# Fitting a nanobody to ribosomal protein eL31

A surface that mixes charged and greasy groups poses a chemical problem: a binder has to cover the hydrophobic parts without stranding the charges away from water. Such was the site on the large ribosomal subunit protein eL31 from the TACK group, where a helix rich in lysine and arginine lay near an exposed tryptophan and a short strand.

Target sequence: MSEEKEKSKSEEEKAVKAEAKKEIVEERIYTVPLSRAWIMPVTKRAPRAIRILKAFIKRHMKADEGSIVISNEVNEEIWSRGIEKPPRKIRVKAAKDKDGIVTVYLAEGD

Starting nanobody: QLQLVESGGGLVQPGGSLRLSCEASGSNFRVYAMAWYRQAPGKQRELVAWISDESFAAYADSVKGRFTISRDNAKNTVYLQMNSLRPEDTAIYYCAAEYLDSEPNIEHWGKGTPVTVSS

In silico complex, binder last:
């Protein structure tokens, strides 16, 4: 385990955090139906669920292809029961920044 | 348009290790989710490991903890590190690429590399 202590890295991390704080221009919570993934052969269900989620966010937040980032926590939820058993729906928080990048987080508690 | 070539397969004893490589030629490798599938004689092809374009990795239960998928976008390559190999891991291993953002689905497949785990 090493943490890098160079001055330039600290400045880059600070700039990234500051940029992220300033950039969120739209934030929505959705319950995204994923049940259509289950029509796929079992070896393709979880990847199809991810496709469905990305397509939903693209349509509802008007994002471009390639501009949607699926967070690790959302990926873990979709893959938690293996490739064959994605969830039938997933509750997410989608946050769009000023550059049009939409990051999709798991929404908790409602 | 994306072509995939696997390498690194071979014969290994139980408990041994192999590293498979899949090199892609073509453009836009970084936007593809990458996967390793395997097919043993008389069995259906199954997903072994999958890695998203953002490098999130997922595994079949049968290999979790023993296999690690990774990607190097600078080299247009995806790897499968296989440790603690067992005879039931014997199969032809296929690299696959999928562009998750498109309709219709776009998939590319390699020709496979054989792996035999045997005394």
């Amino acid at each position: 385990m090493s943490e890098e202590k160079e001055k330039s890295k600290s400045e880059e991390e600070k700039a990234v955090k500051a940029e992220a704080k300033k950039e969120i221009v739209e934030e929505r919570i959705y319950t995204v139906p994923l049940s259509r993934a289950w029509i796929m052969p079992v070896t393709k269900r979880a990847p199809r669920a991810i496709r469905i989620l990305k397509a939903f966010i693209k349509r509802h937040m008007k994002a471009d292809e390639g501009s949607i980032v699926i967070s690790n926590e959302v990926n873990e939820e979709i893959w938690s029961r293996g490739i064959e058993k994605p969830p039938r729906k997933i509750r997410v928080k989608a946050a769009k920044d000023k550059d049009g990048i939409v990051t999709v987080y798991l929404a908790e508690g409602d | 348009q994306l072509q995939l070539v696997e390498s690194g397969g071979g014969l290994v004893q139980p408990g041994g290790s192999l590293r498979l490589s899949c090199e892609a030629s073509g453009s836009n490798f970084r936007v593809y989710a990458m996967a390793w599938y395997r097919q043993a004689p008389g069995k259906q092809r199954e997903l072994v490991a999958w890695i998203s374009d953002e490098s999130f990795a997922a595994y079949a239960d049968s290999v979790k903890g023993r296999f690690t998928i990774s990607r190097d976008n600078a080299k247009n390559t995806v790897y499968l590190q296989m440790n603690s190999l067992r005879p039931e891991d014997t199969a032809i291993y296929y690299c696959a690429a999928e562009y998750l953002d498109s309709e219709p689905n776009i998939e590319h497949w390699g020709k496979g590399t054989p792996v035999t785990v045997s005394s």

All the structures and effects on binding described here came from computational prediction, and none from laboratory measurement. Residues were numbered sequentially along each chain, without an antibody numbering scheme.

At the outset, the nanobody's framework and its second binding loop, CDR2, surrounded target W79, while CDR3 gathered around target R51. Each candidate added one mutation to the best design so far.

## 1. E54->L

The CDR2 mutation E54->L gave a large predicted loss. The glutamate had rested against target V69 and hydrogen-bonded to the backbone of target I70; with leucine, the nanobody could not be placed reliably. A purely hydrocarbon side chain probably suited this polar backbone poorly.

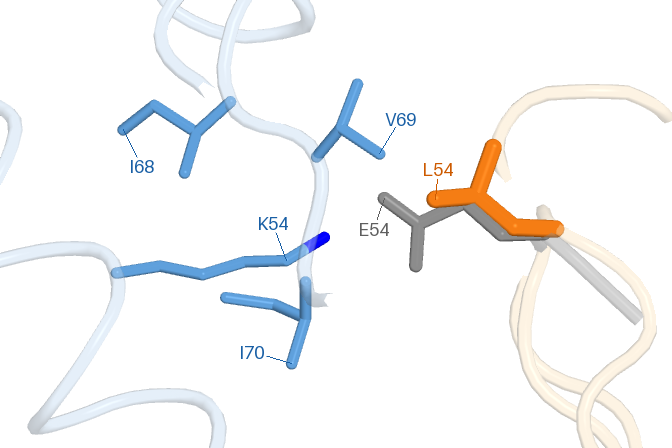
E54->L, laid onto the earlier pose, with the old side chain gray, the new one orange, and target K54, I68, V69 and I70 blue. Each close-up shows one of several predicted models, with close polar atoms joined by dashes; a bond that most other predictions lack is treated as absent in the text.

## 2. A58->I

In the framework, A58->I ranked lower. The alanine had sat against target W79, and the isoleucine candidate yielded no trustworthy binding geometry. There may have been room beside that ring for a methyl group but not for a branched chain.

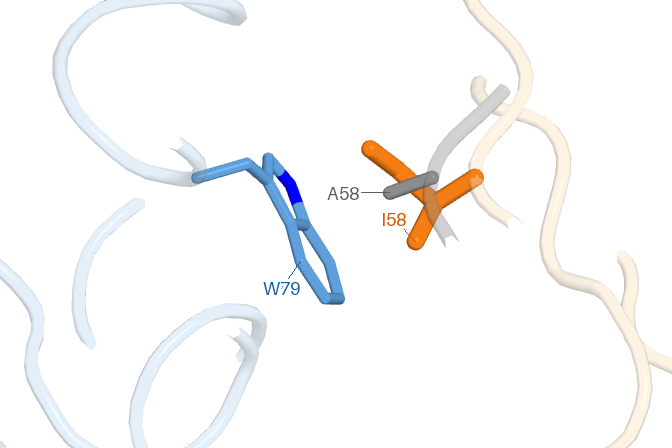
A58->I beside target W79.

## 3. P104->Y

The CDR3 mutation P104->Y ranked higher and was carried forward. Proline had only grazed target R51, whereas the new residue hydrogen-bonded to it through its backbone, and binder Y99 lost its own backbone bond to that arginine. Removing proline's ring may have let the loop settle more comfortably.

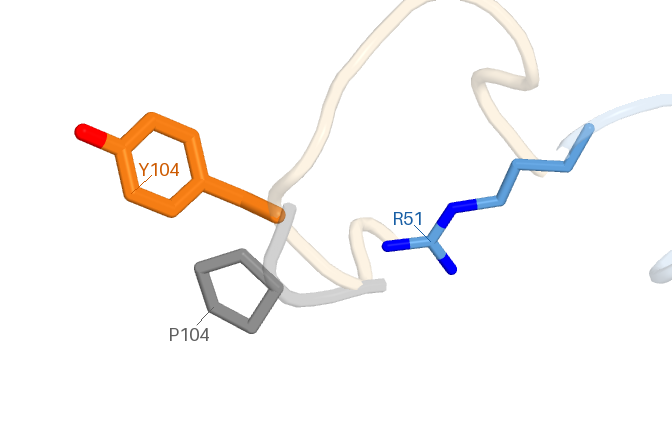
P104->Y beside target R51.

## 4. L100->I

Also in CDR3, L100->I was computed to be unfavorable. In the best design so far, leucine lay against target I50; isoleucine met target K54 instead, and binder D101 lost its salt bridge to that lysine. Since the two side chains are isomers, the position of the branch probably mattered.

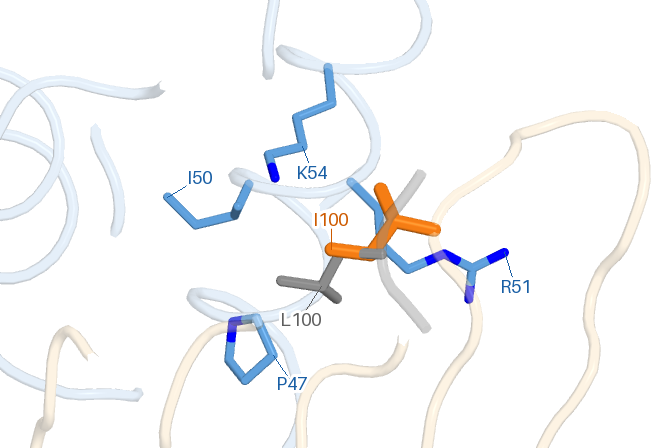
L100->I among target P47, I50, R51 and K54.

## 5. E54->D

Shortening a CDR2 acid with E54->D left the ranking essentially unchanged, so glutamate stayed. Aspartate scarcely reached target V69 and I70, giving up the packing and hydrogen bond there, while the backbone of binder S102 gained a bond to target E65. These changes may have offset each other.

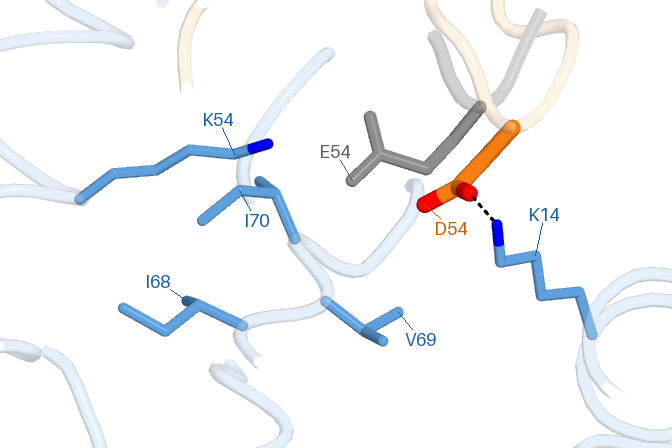
E54->D with target K54, I68, V69 and I70.

## 6. D53->F

With D53->F in CDR2, the modelled interface deteriorated sharply. Aspartate had formed a salt bridge with target K54, and phenylalanine produced no dependable complex. A bulky, uncharged ring was presumably a poor replacement for the lysine's negative partner.

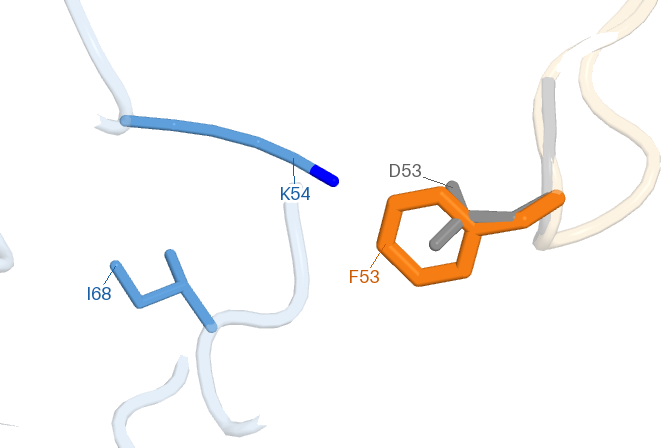
D53->F, superposed on the earlier pose, near target K54 and I68.

## 7. L100->Y

The candidate carrying L100->Y in CDR3 ranked far worse. Packing at this position moved from target I50 to R51, and the salt bridge between binder D101 and target K54 disappeared. The larger ring seemed unable to fit where leucine had.

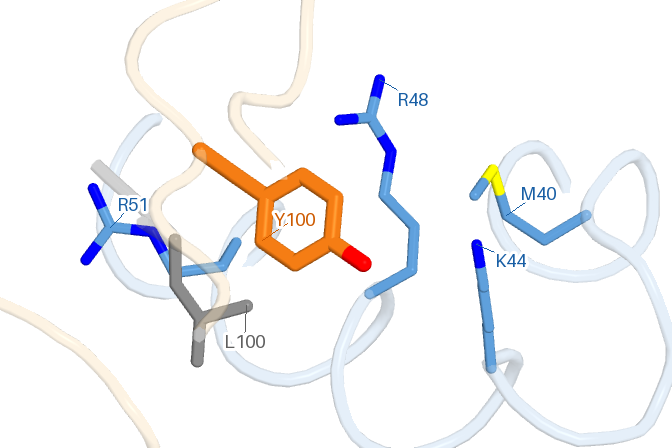
L100->Y, with the old binder laid onto the new pose, near target M40, K44, R48 and R51.

## 8. W50->F

Exchanging aromatics in CDR2, W50->F, was computed to be strongly unfavorable. Tryptophan had spanned target P47, I50 and W79, bridging two helices, whereas the placement with phenylalanine was uncertain. A single ring was probably too small for this hydrophobic patch.

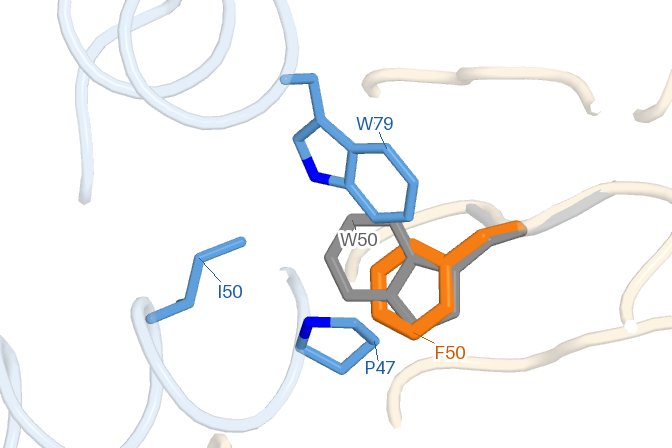
W50->F, overlaid on the earlier pose, with target P47, I50 and W79.

## 9. E54->N

A predicted gain came from E54->N in CDR2, and this became the best design so far. Asparagine kept the hydrogen bond to the backbone of target I70, although packing against target V69 was lost, as was the salt bridge from binder D101 to target K54. Taken with leucine and aspartate, this suggested that the position needed polarity but no charge.

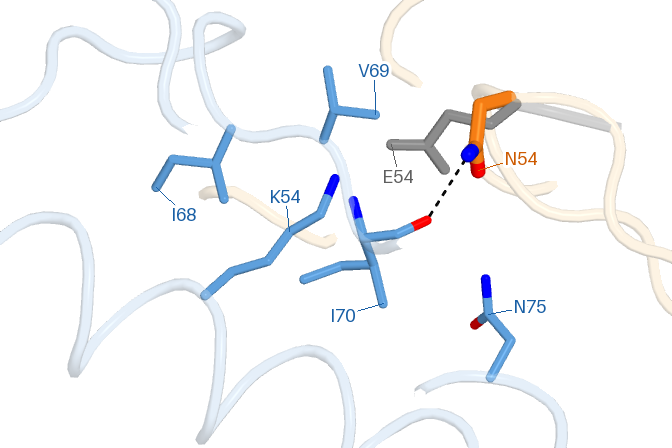
E54->N with target K54, I68, V69, I70 and N75.

## 10. S52->L

The CDR2 mutation S52->L ranked far lower. Serine had only brushed target N75, yet leucine left the complex poorly defined. That faint contact did not explain the result, though a lack of space might have.

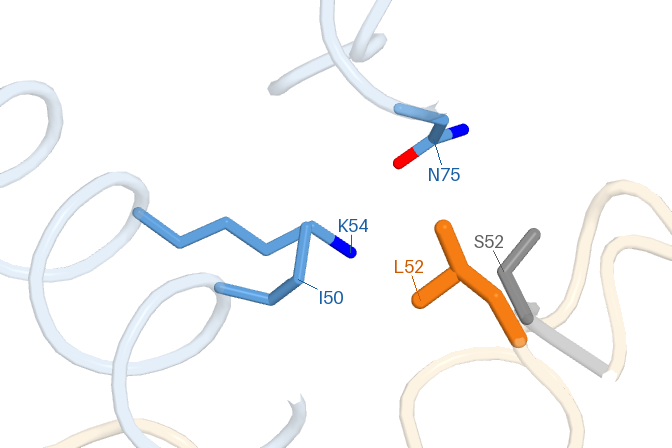
S52->L near target I50, K54 and N75.

## 11. E98->Y

In CDR3, E98->Y brought a large predicted loss. Glutamate had made only glancing contact with target P47 and R51, and tyrosine gave no credible docking. The acid may have helped balance the arginine's charge, or the ring may have been too bulky; the contacts did not settle which.

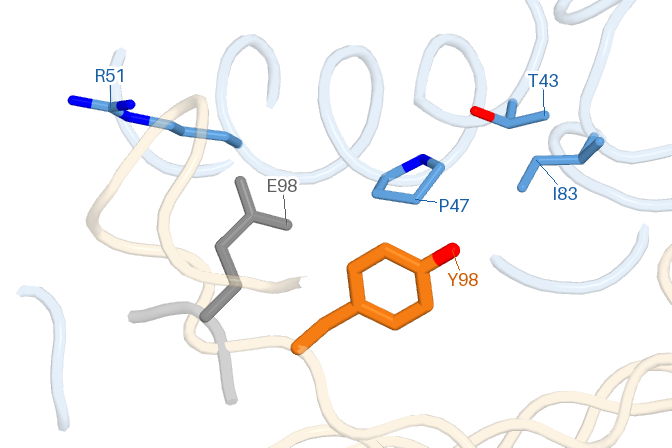
E98->Y among target T43, P47, R51 and I83.

## 12. W50->L

The modelled interface deteriorated severely with W50->L in CDR2. Where tryptophan had covered target P47, I50 and W79, leucine supported no reliable arrangement. As with phenylalanine, hydrophobicity alone appeared insufficient without the indole's broad face.

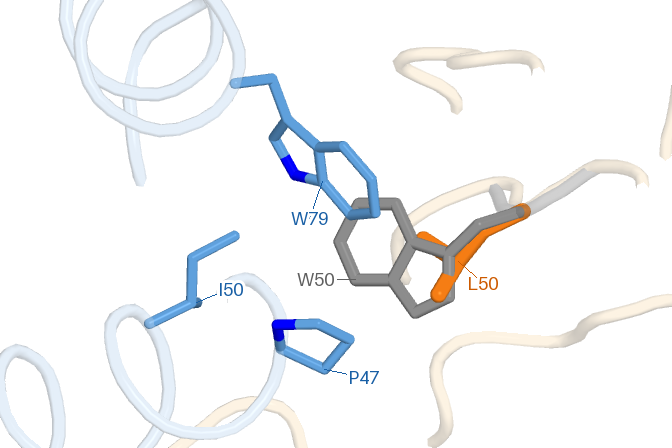
W50->L, laid onto the earlier pose, with target P47, I50 and W79.

## 13. E103->Q

Neutralizing a CDR3 acid with E103->Q made no appreciable difference to the ranking, and it was not kept. Both residues hydrogen-bonded to target R51 through their backbone, which plausibly explained why the side chain's charge mattered little here.

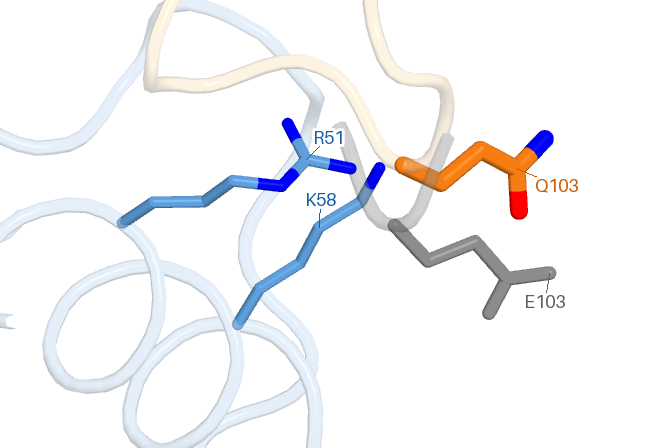
E103->Q near target R51 and K58.

## 14. L100->Y

On the design that now carried N54, the CDR3 mutation L100->Y ranked far lower. Tyrosine traded target I50 for R51, K54 and A55, and binder N54 gained packing against target V69. However, binder D101 lost its packing on target E65 and its bond to the G66 backbone, while binder E103 lost its backbone bond to target R51. The ring apparently found room at its neighbors' expense.

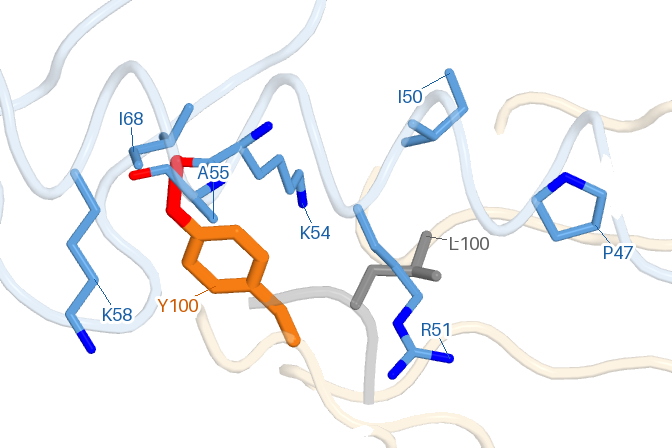
L100->Y among target I50, R51, K54 and A55.

## 15. S52->Y

S52->Y in CDR2 was computed to be highly unfavorable. Serine's light touch on target N75 gave way to a complex with no well-defined geometry. Both an aliphatic and an aromatic replacement had now fared badly, pointing to a size limit.

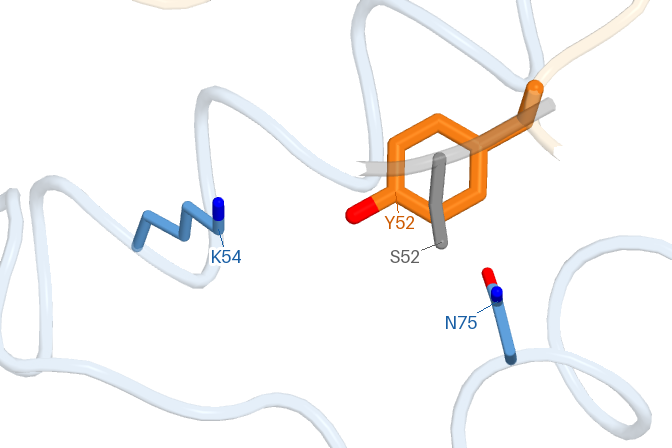
S52->Y near target K54 and N75.

## 16. D101->Y

With D101->Y in CDR3, the modelled interface improved, and the mutation was kept. Aspartate had lain against target K54, E65, G66 and I68 and bonded to the G66 backbone. Tyrosine retained that packing, reached target K58, and hydrogen-bonded instead to target K54 and the I68 backbone. A ring tipped with a hydroxyl plausibly suited long lysine side chains next to exposed backbone.

Elsewhere, binder N28 in CDR1 gained a hydrogen bond to target E65, and binder N54 gained bonds to target K54 and the I68 backbone. Together these gains seemed to outweigh the lost bond from binder Y37 to the target T43 backbone and the lost packing of binder F56 and L100 on target N72 and I50, respectively.

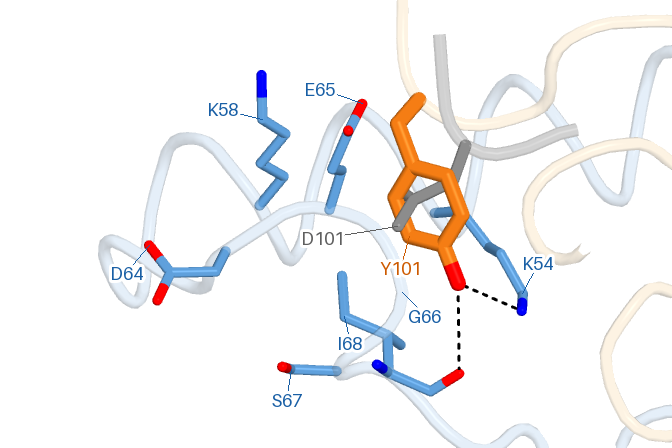
D101->Y among target K54, K58, E65, G66 and I68.

## 17. F56->T

The CDR2 mutation F56->T produced a steep predicted loss. Phenylalanine had stretched across target N75, E76 and W79, and with threonine no convincing complex emerged. The short side chain probably could not cover that helical surface.

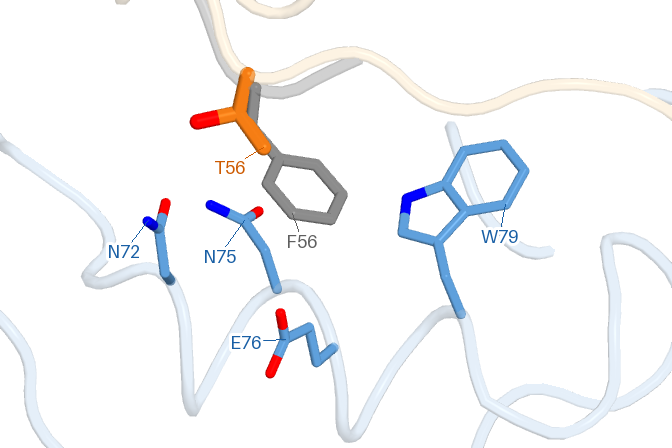
F56->T, superposed on the earlier pose, with target N72, N75, E76 and W79.

## 18. F56->D

At the same position, F56->D ranked much worse. Without the ring's contacts to target N75, E76 and W79, the nanobody's placement was unreliable. Repulsion from target E76 may have contributed, but the result with neutral threonine suggested that losing the ring was enough.

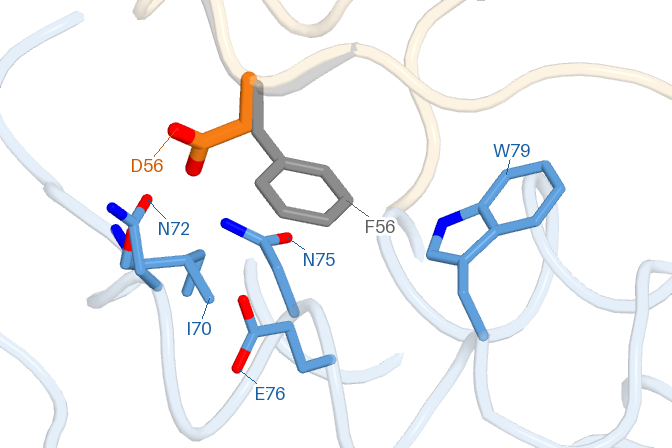
F56->D, overlaid on the earlier pose, with target N72, N75, E76 and W79.

## What the predictions favored

The best design overall combined P104->Y, E54->N and D101->Y. It ranked far higher than the start, and its interface was predicted with confidence.

Its sequence: QLQLVESGGGLVQPGGSLRLSCEASGSNFRVYAMAWYRQAPGKQRELVAWISDNSFAAYADSVKGRFTISRDNAKNTVYLQMNSLRPEDTAIYYCAAEYLYSEYNIEHWGKGTPVTVSS

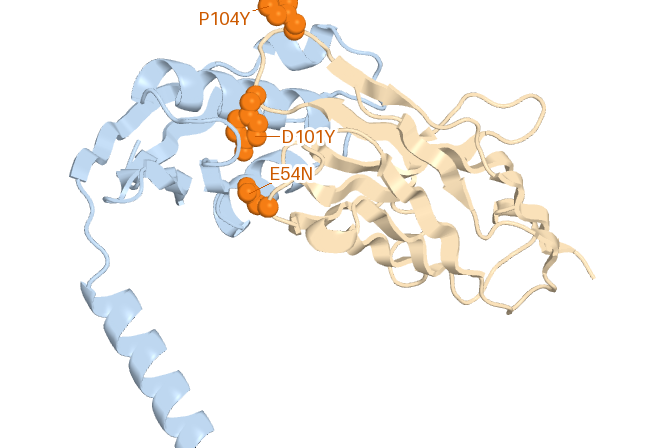
The whole final complex, with the target pale blue, the binder pale orange, and side chains that differ from the start as orange spheres.

The predictions favored a hydrophobic cluster around target W79, built from binder L47, a broad tryptophan at 50, an aromatic ring at 56 and a small alanine at 58. Around target K54 and the neighboring strand, they favored polar partners on the binder: an acid at 53, a neutral amide at 54 and a tyrosine at 101 that could both pack and hydrogen-bond. Target R51 was held by binder E98, L100 and N105 and by the CDR3 backbone, with tyrosine preferred over proline at 104.

By the same predictions, the binder changes to avoid were shrinking the aromatics at 50 and 56, adding bulk at 52 or 58, reshaping the leucine at 100, and putting large, mostly hydrophobic side chains at 53, 54 or 98.